User: The target is a cyclophilin-like domain-containing protein from Bacillota: MPAAEQLVRVTDSQGTTLTLHLNGSPAAKDLCAQLPLDIAVENYSTNEKIFYPPKKLNTADTPMAKPKVGMVAYYAPWDDVVLFYAPLNGGELYELGYVEEDAGQIEKLSGTLHIEQVHP
The starting antibody Fv is: VH: EVQLEESGPELVKPGASVKISCKASGYTLDDFLTNWLRQKPGQGLEWIGWVWLGVSNYNEKFKDKATLTADTSSSIVYMHLSSLTSDDNAVYFCTRAALFQSFDYWGEGTLLTVSS VL: DILMTQTPLSLPVSLGDQASISCRSSQSLLFQNGINPLEWYLQKPGQSPTLLIYKASDRYSGVPDRFSGSGSGTDFTLKISRVEAEDLGVYYCFQDRNGPLTFGAGTKLEVK

Folding the sequences together gives this model.
């Protein structure tokens, strides 16, 4: 069997914790290869939390989907990883996975994140 | 050709409700947020909220006044305004926004007049 | 809420003049990637607004290059190098950095 999904824990400086379920795509693997990270998160508009991985993600053979609440995505023009806490308009994004927690937990995320791979 | 066509002017009595429509053509509603703005006579622009794929987000100021819905099969977005007073006299615009893009196409505006 | 403050509120010009409009935000609009989600709109009399500038300095398709936007963080400027009659109307700055999304009060560009 191919390798399973990767689990990533995100913790902000206020103790908000998210578990990301990342897919096996090249972009998701490139993100995981950069972990652990301590990196700022920013809010965008009315629906997103974003952060900028130090190295661009390889989007080849990476699935695309329309945004939905709880999606983890990569927006290549900005080189950012997006966590949606409310839906966003637009076309399809490179899908990296989903957030286990609900939109309210995503929306609380602020400050500096510690992002690390979770090994089962 | 991208176009947003709003319903025509509305003249209503205080306390009534109104439903304003915005028909999109030349693109798929699924790909864009449809936003609504208000412009009172001689004043600037205020953001009311947006609707996308059955989900809506509101400026808190309008949360009890406006309800936004979309019918993606007909490509029409609706704004329902309730409990109208003369304070609601304005032109109401629909406009679209793409992901990480601006309001690039606008409806012509719907004049709402609430007569006492 | 991010307050957008435009100055001046009224800007009388002669056609052919240079015009400059300021917009200040109560909070920085700057993303870590260097992008400012600051936009400029023109509303001509009796018309819907039209997009002129996005990302603080990028002209929208079909906008003449006599329009230029600049600035970052909290201070932004729209310049018109030679005002034409078709440029008259009200200019609004707009931010979509954070909700609620907000506009400046507008700057009316009018003939002296």
């Amino acid at each position: 069997m191919p390798a399973a999904e990767q689990l990533v824990r995100v913790t902000d400086s206020q103790g908000t914790t998210l578990t990301l379920h990342l897919n096996g795509s090249p972009a998701a693997k490139d993100l995981c290869a950069q972990l652990p990270l301590d990196i700022a998160v920013e809010n965008y508009s009315t629906n997103e939390k974003i952060f900028y991985p130090p190295k661009k993600l390889n989007t080849a053979d990476t699935p695309m989907a329309k945004p939905k609440v709880g999606m983890v995505a990569y927006y290549a023009p900005w080189d950012d990883v997006v966590l949606f806490y409310a839906p966003l308009n637009g076309g399809e994004l490179y899908e990296l996975g989903y957030v286990e927690e609900d939109a309210g937990q995503i929306e609380k995320l602020s400050g500096t994140l510690h992002i690390e791979q979770v090994h089962p | 050709e991208v176009q947003l066509e709003e319903s025509g002017p509305e003249l209503v009595k205080p306390g009534a409700s109104v439903k304003i429509s915005c028909k999109a053509s030349g693109y798929t509603l699924d790909d864009f947020l449809t936003n609504w703005l208000r412009q009172k006579p001689g004043q600037g622009l205020e953001w009311i909220g947006w609707v996308w794929l059955g989900v809506s987000n509101y400026n808190e100021k309008f949360k009890d006044k406006a309800t936004l819905t979309a019918d993606t099969s007909s490509s029409i977005v609706y704004m329902h305004l309730s409990s109208l007073t003369s304070d609601d006299n304005a032109v109401y615009f629909c406009t679209r926004a793409a992901l990480f893009q601006s309001f690039d196409y606008w409806g012509e505006g719907t004049l709402l007049t609430v007569s006492s | 809420d991010i307050l957008m403050t435009q100055t001046p509120l009224s800007l009388p010009v002669s056609l052919g003049d240079q015009a400059s409009i300021s917009c200040r935000s109560s909070q920085s609009l700057l993303f870590q990637n260097g992008i400012n989600p600051l936009e400029w709109y023109l509303q001509k009399p009796g018309q819907s607004p039209t997009l002129l500038i996005y990302k603080a300095s990028d002209r929208y398709s079909g906008v003449p290059d006599r329009f230029s936007g600049s600035g970052s963080g909290t201070d932004f400027t729209l310049k018109i190098s030679r005002v034409e009659a078709e440029d008259l109307g009200v200019y609004y700055c707009f931010q979509d950095r954070n909700g609620p999304l907000t506009f400046g009060a507008g700057t009316k560009l009018e003939v002296k």
How does it sit?

Expert: All structures and outcomes here are computed, not measured. Numbering runs sequentially along the heavy chain (HC) and light chain (LC).

The HC loops cover the target's Pro87–Gly90 loop and reach Tyr75, while HC Asp31 pairs with target Lys66. The LC meets the target's Glu42–Thr46 stretch and packs against its Ile50, Tyr52 and Trp78.

User: Does HC p.Phe100Trp/LC p.Asn98Tyr strengthen or weaken the complex?

Expert: Neither, by prediction. In CDR-H3, tryptophan keeps phenylalanine's contact with target Trp78 and trades Tyr75 for packing and a backbone hydrogen bond with Tyr44. In CDR-L3, tyrosine loses asparagine's hydrogen bond to target Asn43 and only grazes Ser45. Gains and losses may cancel, and the starting design remains the running best.

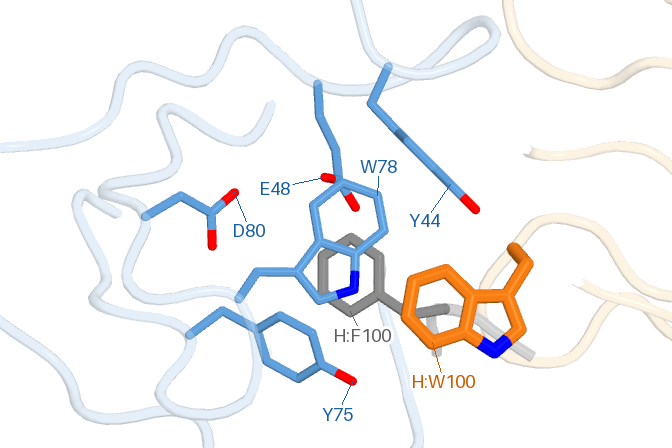
HC p.Phe100Trp near target Tyr44, Tyr75 and Trp78, with the old side chain gray, the new orange and the target blue. Throughout, dashed lines are the polar contacts of just the one model drawn; the description keeps to bonds found in a majority of the models.

User: If the running best acquires LC p.Phe31Trp, which way does binding move?

Expert: Sharply downward, most likely. This CDR-L1 phenylalanine nestles against target Tyr44, Ile50 and Trp78, whereas the mutant has no reliable modelled pose. The larger ring may not fit.

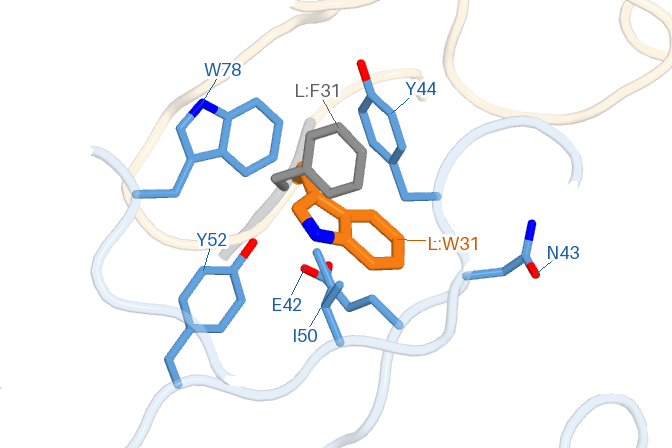
LC p.Phe31Trp overlaid on the earlier pose, near target Tyr44, Ile50 and Trp78.

User: Does LC p.Asn33Ser/p.Arg97Ile strengthen the binder's hold?

Expert: No, predicted binding gets much weaker. LC Asn33 packs against target Tyr52 and Trp78. LC Arg97, in CDR-L3, forms a salt bridge with target Glu42 and hydrogen bonds to the backbone of Asn43 and Ser45. The mutant cannot be placed confidently, and neither replacement can be singled out.

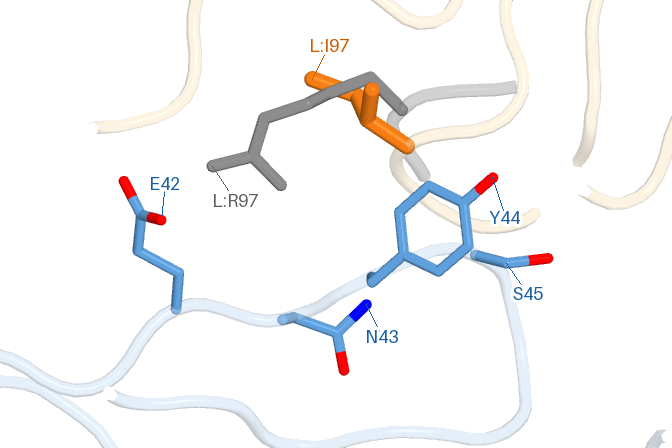
LC p.Arg97Ile beside target Glu42, Asn43 and Ser45.

User: What would you anticipate from LC p.Arg97Met alone?

Expert: A large predicted decline, again without a trustworthy pose. Methionine is long but lacks arginine's charge and side-chain hydrogen-bond donors, which suggests those bonds to target Glu42 and Asn43 matter.

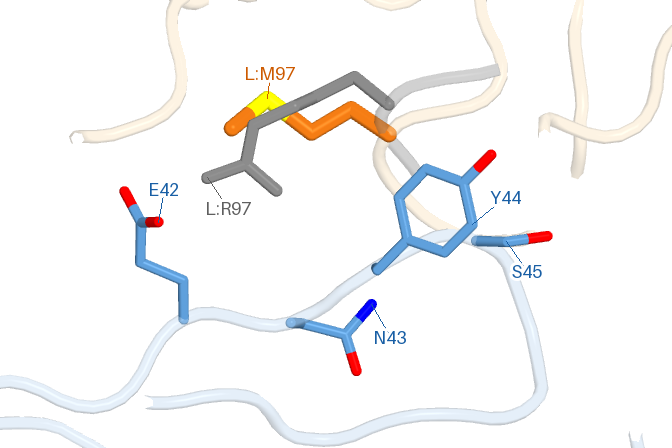
LC p.Arg97Met beside target Glu42, Asn43 and Ser45.

User: Does HC p.Leu99Lys strengthen or weaken the complex?

Expert: It is predicted to strengthen it. Lysine keeps this CDR-H3 leucine's packing against target Tyr75 and Leu88, adds Tyr44 and Gly90, and forms a salt bridge with Glu48. Its hydrocarbon stem apparently does leucine's job while its charged tip reaches the acid. This mutant becomes the running best.

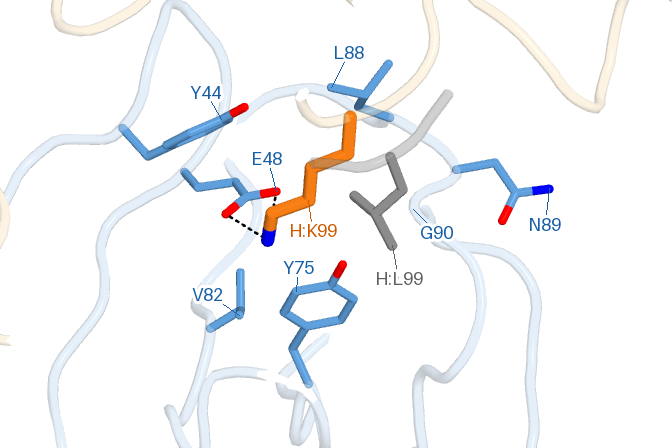
HC p.Leu99Lys among target Tyr44, Glu48, Tyr75 and Leu88.

User: Where would HC p.Asp30Thr move binding?

Expert: Probably nowhere. The CDR-H1 aspartate only brushes target Lys66, and threonine makes no lasting contact, so little seems at stake. Aspartate stays.

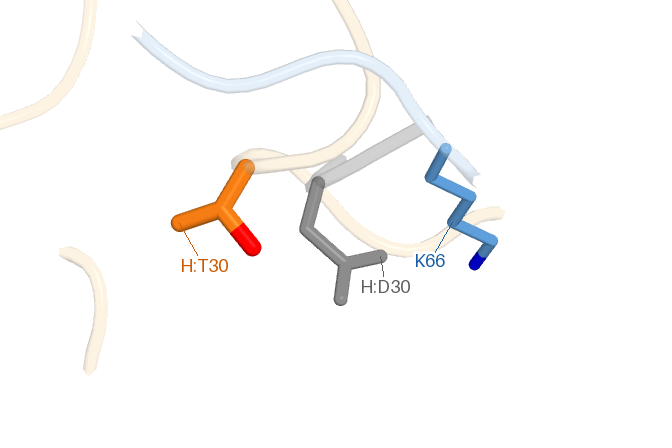
HC p.Asp30Thr near target Lys66.

User: Does HC p.Trp50Tyr/p.Phe100Tyr tighten the hold?

Expert: No, predicted binding stays roughly level. In CDR-H2, HC Trp50 hydrogen-bonds to target Thr46 and packs against Ala86 and Pro87; tyrosine instead bonds to Asn47 and the Pro87 backbone, while HC Asn57 gains a bond to the Thr46 backbone. HC Tyr100 keeps target Tyr44 and Tyr75 but loses Trp78, and HC Lys99 loses Tyr44. This looks like an even trade, and neither replacement is kept.

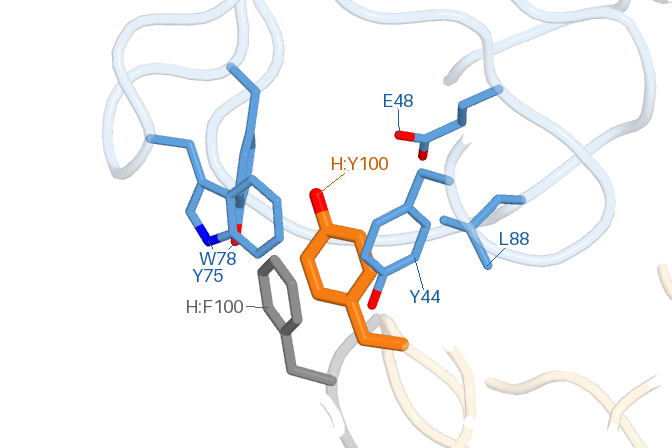
HC p.Phe100Tyr near target Tyr44, Tyr75 and Trp78.

User: What do you expect from HC p.Asp31Glu/LC p.Phe31Arg?

Expert: A steep predicted decline, with no dependable pose. HC Asp31 normally pairs with target Lys66 and bonds through the backbone to Asn89. LC Phe31 packs against target Glu42, Tyr44, Ile50 and Trp78. Arginine may suit that largely hydrophobic patch poorly, though the longer glutamate could also contribute.

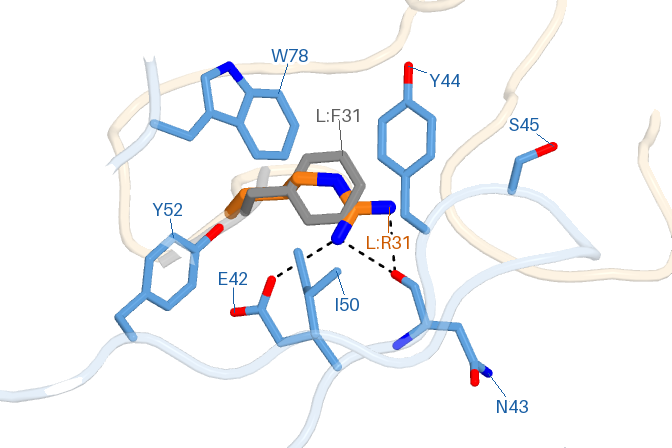
LC p.Phe31Arg near target Glu42, Tyr44, Ile50 and Trp78.

User: Does LC p.Arg97Ser strengthen or weaken the complex?

Expert: It weakens it in the model. Serine keeps the backbone bond with target Ser45 but loses the Glu42 salt bridge and the Asn43 bond. LC Gln32 also loses its bond to Glu42, and new packing by LC Phe31 and Pro37 apparently cannot compensate. The contacts don't explain why serine costs less than methionine.

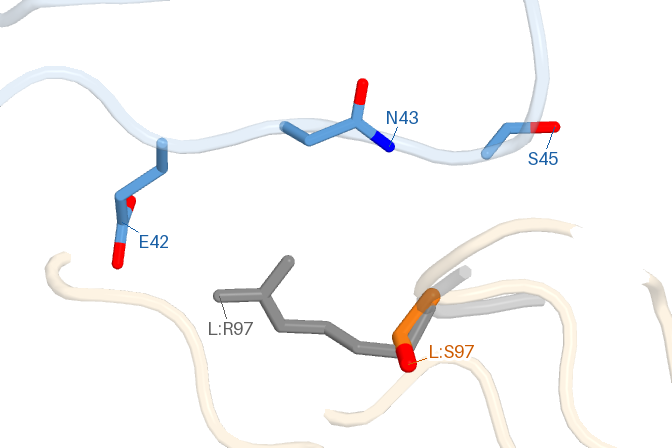
LC p.Arg97Ser beside target Glu42, Asn43 and Ser45.

User: If the running best acquires HC p.Trp52Tyr, which way does binding go?

Expert: Strongly upward, most likely. Both rings pack against target Pro87 from CDR-H2, so the contacts leave the gain unexplained. The smaller ring might fit the loop better. This mutant is now the running best.

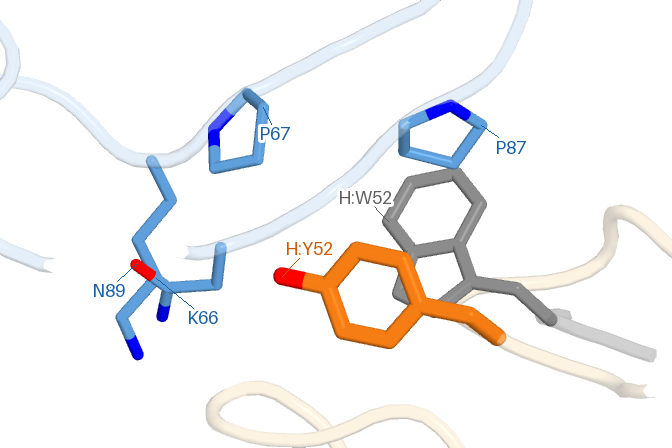
HC p.Trp52Tyr near target Pro87 and Asn89.

User: Does LC p.Phe31Leu strengthen the hold?

Expert: No, predicted binding gets weaker. Leucine still touches target Glu42, Tyr44 and Trp78 but loses Ile50, although LC Pro37 picks up Tyr44. Taken with the tryptophan result, this suggests a site suited to phenylalanine's size and shape, so it stays.

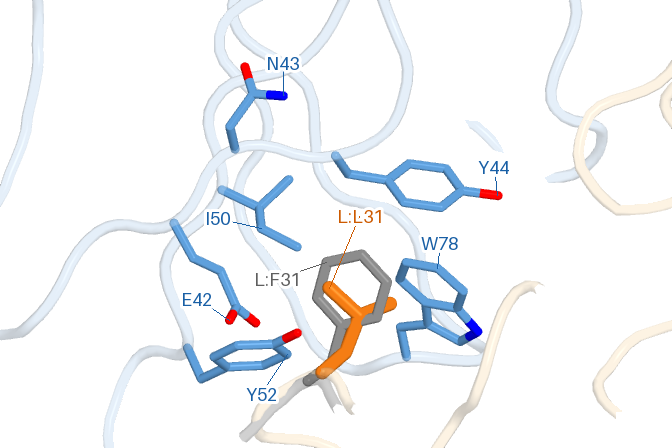
LC p.Phe31Leu near target Tyr44, Ile50 and Trp78.

User: What would you anticipate from HC p.Phe100Ile?

Expert: Essentially no predicted change. Isoleucine keeps target Trp78, loses packing against Tyr44 and Tyr75, and gains a backbone bond with Tyr44. HC Lys99 exchanges its target Gly90 contact for a backbone bond with Asn89. A ring seems optional here, but the running best keeps phenylalanine.

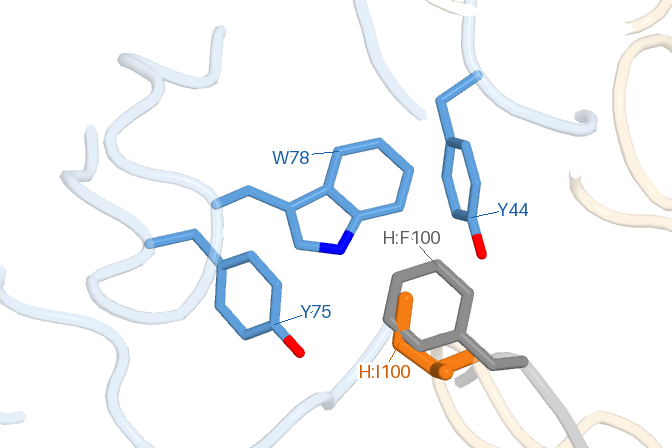
HC p.Phe100Ile near target Tyr44, Tyr75 and Trp78.

User: Does HC p.Leu33Gln/p.Ala97Arg strengthen or weaken the complex?

Expert: It strengthens it, by prediction. In CDR-H1, glutamine preserves leucine's packing against target Leu88 and adds a hydrogen bond to the Pro87 backbone. In CDR-H3, arginine grazes Leu88, where alanine has no steady contact.

Elsewhere, HC Leu53, Ala98 and Lys99 gain target Pro87, Asn89 and Trp78 respectively, while HC Lys99 loses Gly90, HC Phe100 loses Tyr44, and LC Asp96 loses a bond to Ser45. Glutamine's bond may help, but neither replacement is tested alone. Both join the running best.

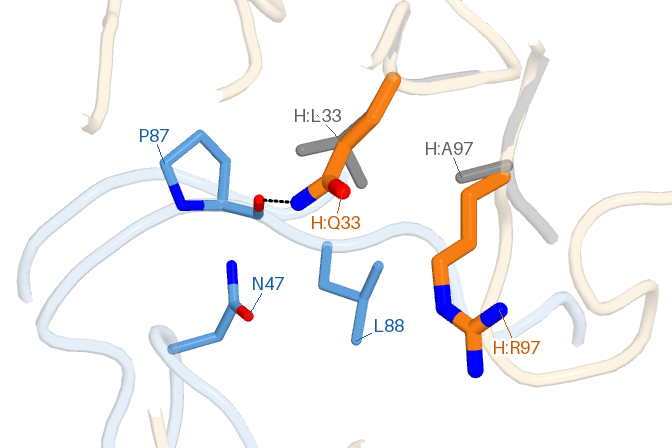
HC p.Leu33Gln/p.Ala97Arg near target Pro87 and Leu88.

User: Where would LC p.Ile35Met move binding?

Expert: It probably stays flat. Either hydrophobic side chain packs against target Trp78 from CDR-L1, and HC Lys99 loses its Trp78 contact at little apparent cost. Isoleucine stays.

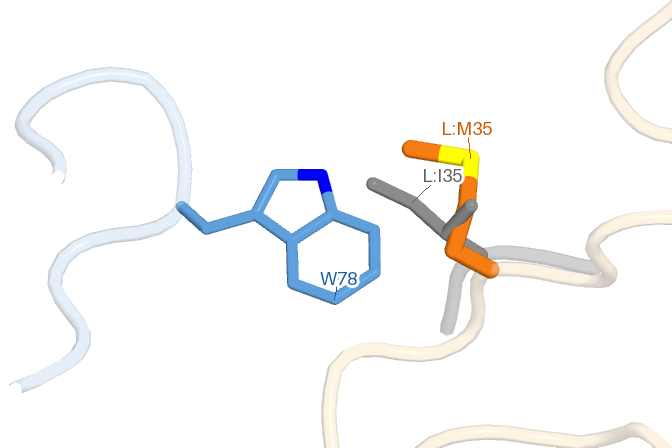
LC p.Ile35Met beside target Trp78.

User: Which design is best overall?

Expert: The one carrying HC p.Leu33Gln/p.Trp52Tyr/p.Ala97Arg/p.Leu99Lys, which has a confidently modelled interface and is predicted to bind far better than the start: VH: EVQLEESGPELVKPGASVKISCKASGYTLDDFQTNWLRQKPGQGLEWIGWVYLGVSNYNEKFKDKATLTADTSSSIVYMHLSSLTSDDNAVYFCTRRAKFQSFDYWGEGTLLTVSS VL: DILMTQTPLSLPVSLGDQASISCRSSQSLLFQNGINPLEWYLQKPGQSPTLLIYKASDRYSGVPDRFSGSGSGTDFTLKISRVEAEDLGVYYCFQDRNGPLTFGAGTKLEVK

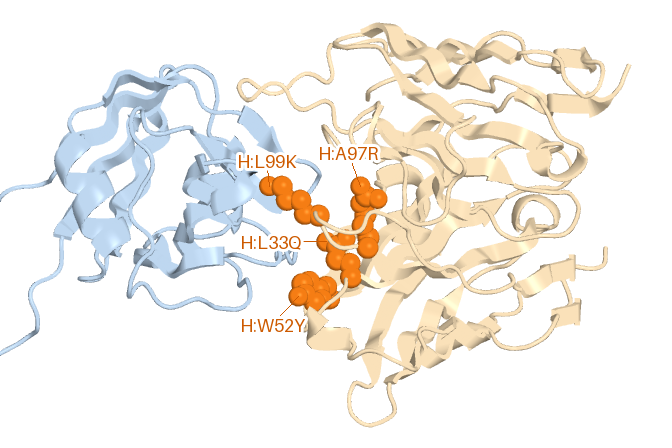
The final complex, with the target pale blue, the binder pale orange and the changed side chains as orange spheres.

User: What does this target want from a binder?

Expert: The predictions favor two positive charges: arginine at LC 97 for target Glu42, and lysine at HC 99 reaching past Tyr75 and Leu88 to Glu48. They favor phenylalanine at LC 31 against target Tyr44, Ile50 and Trp78. Along the target's Pro87 loop, they prefer tyrosine to tryptophan at HC 52, and support glutamine at HC 33 together with arginine at HC 97.

HC 30, HC 100 and LC 35 appear tolerant of the replacements tried. The predictions argue against uncharged residues at LC 97, and against either enlarging or removing the ring at LC 31.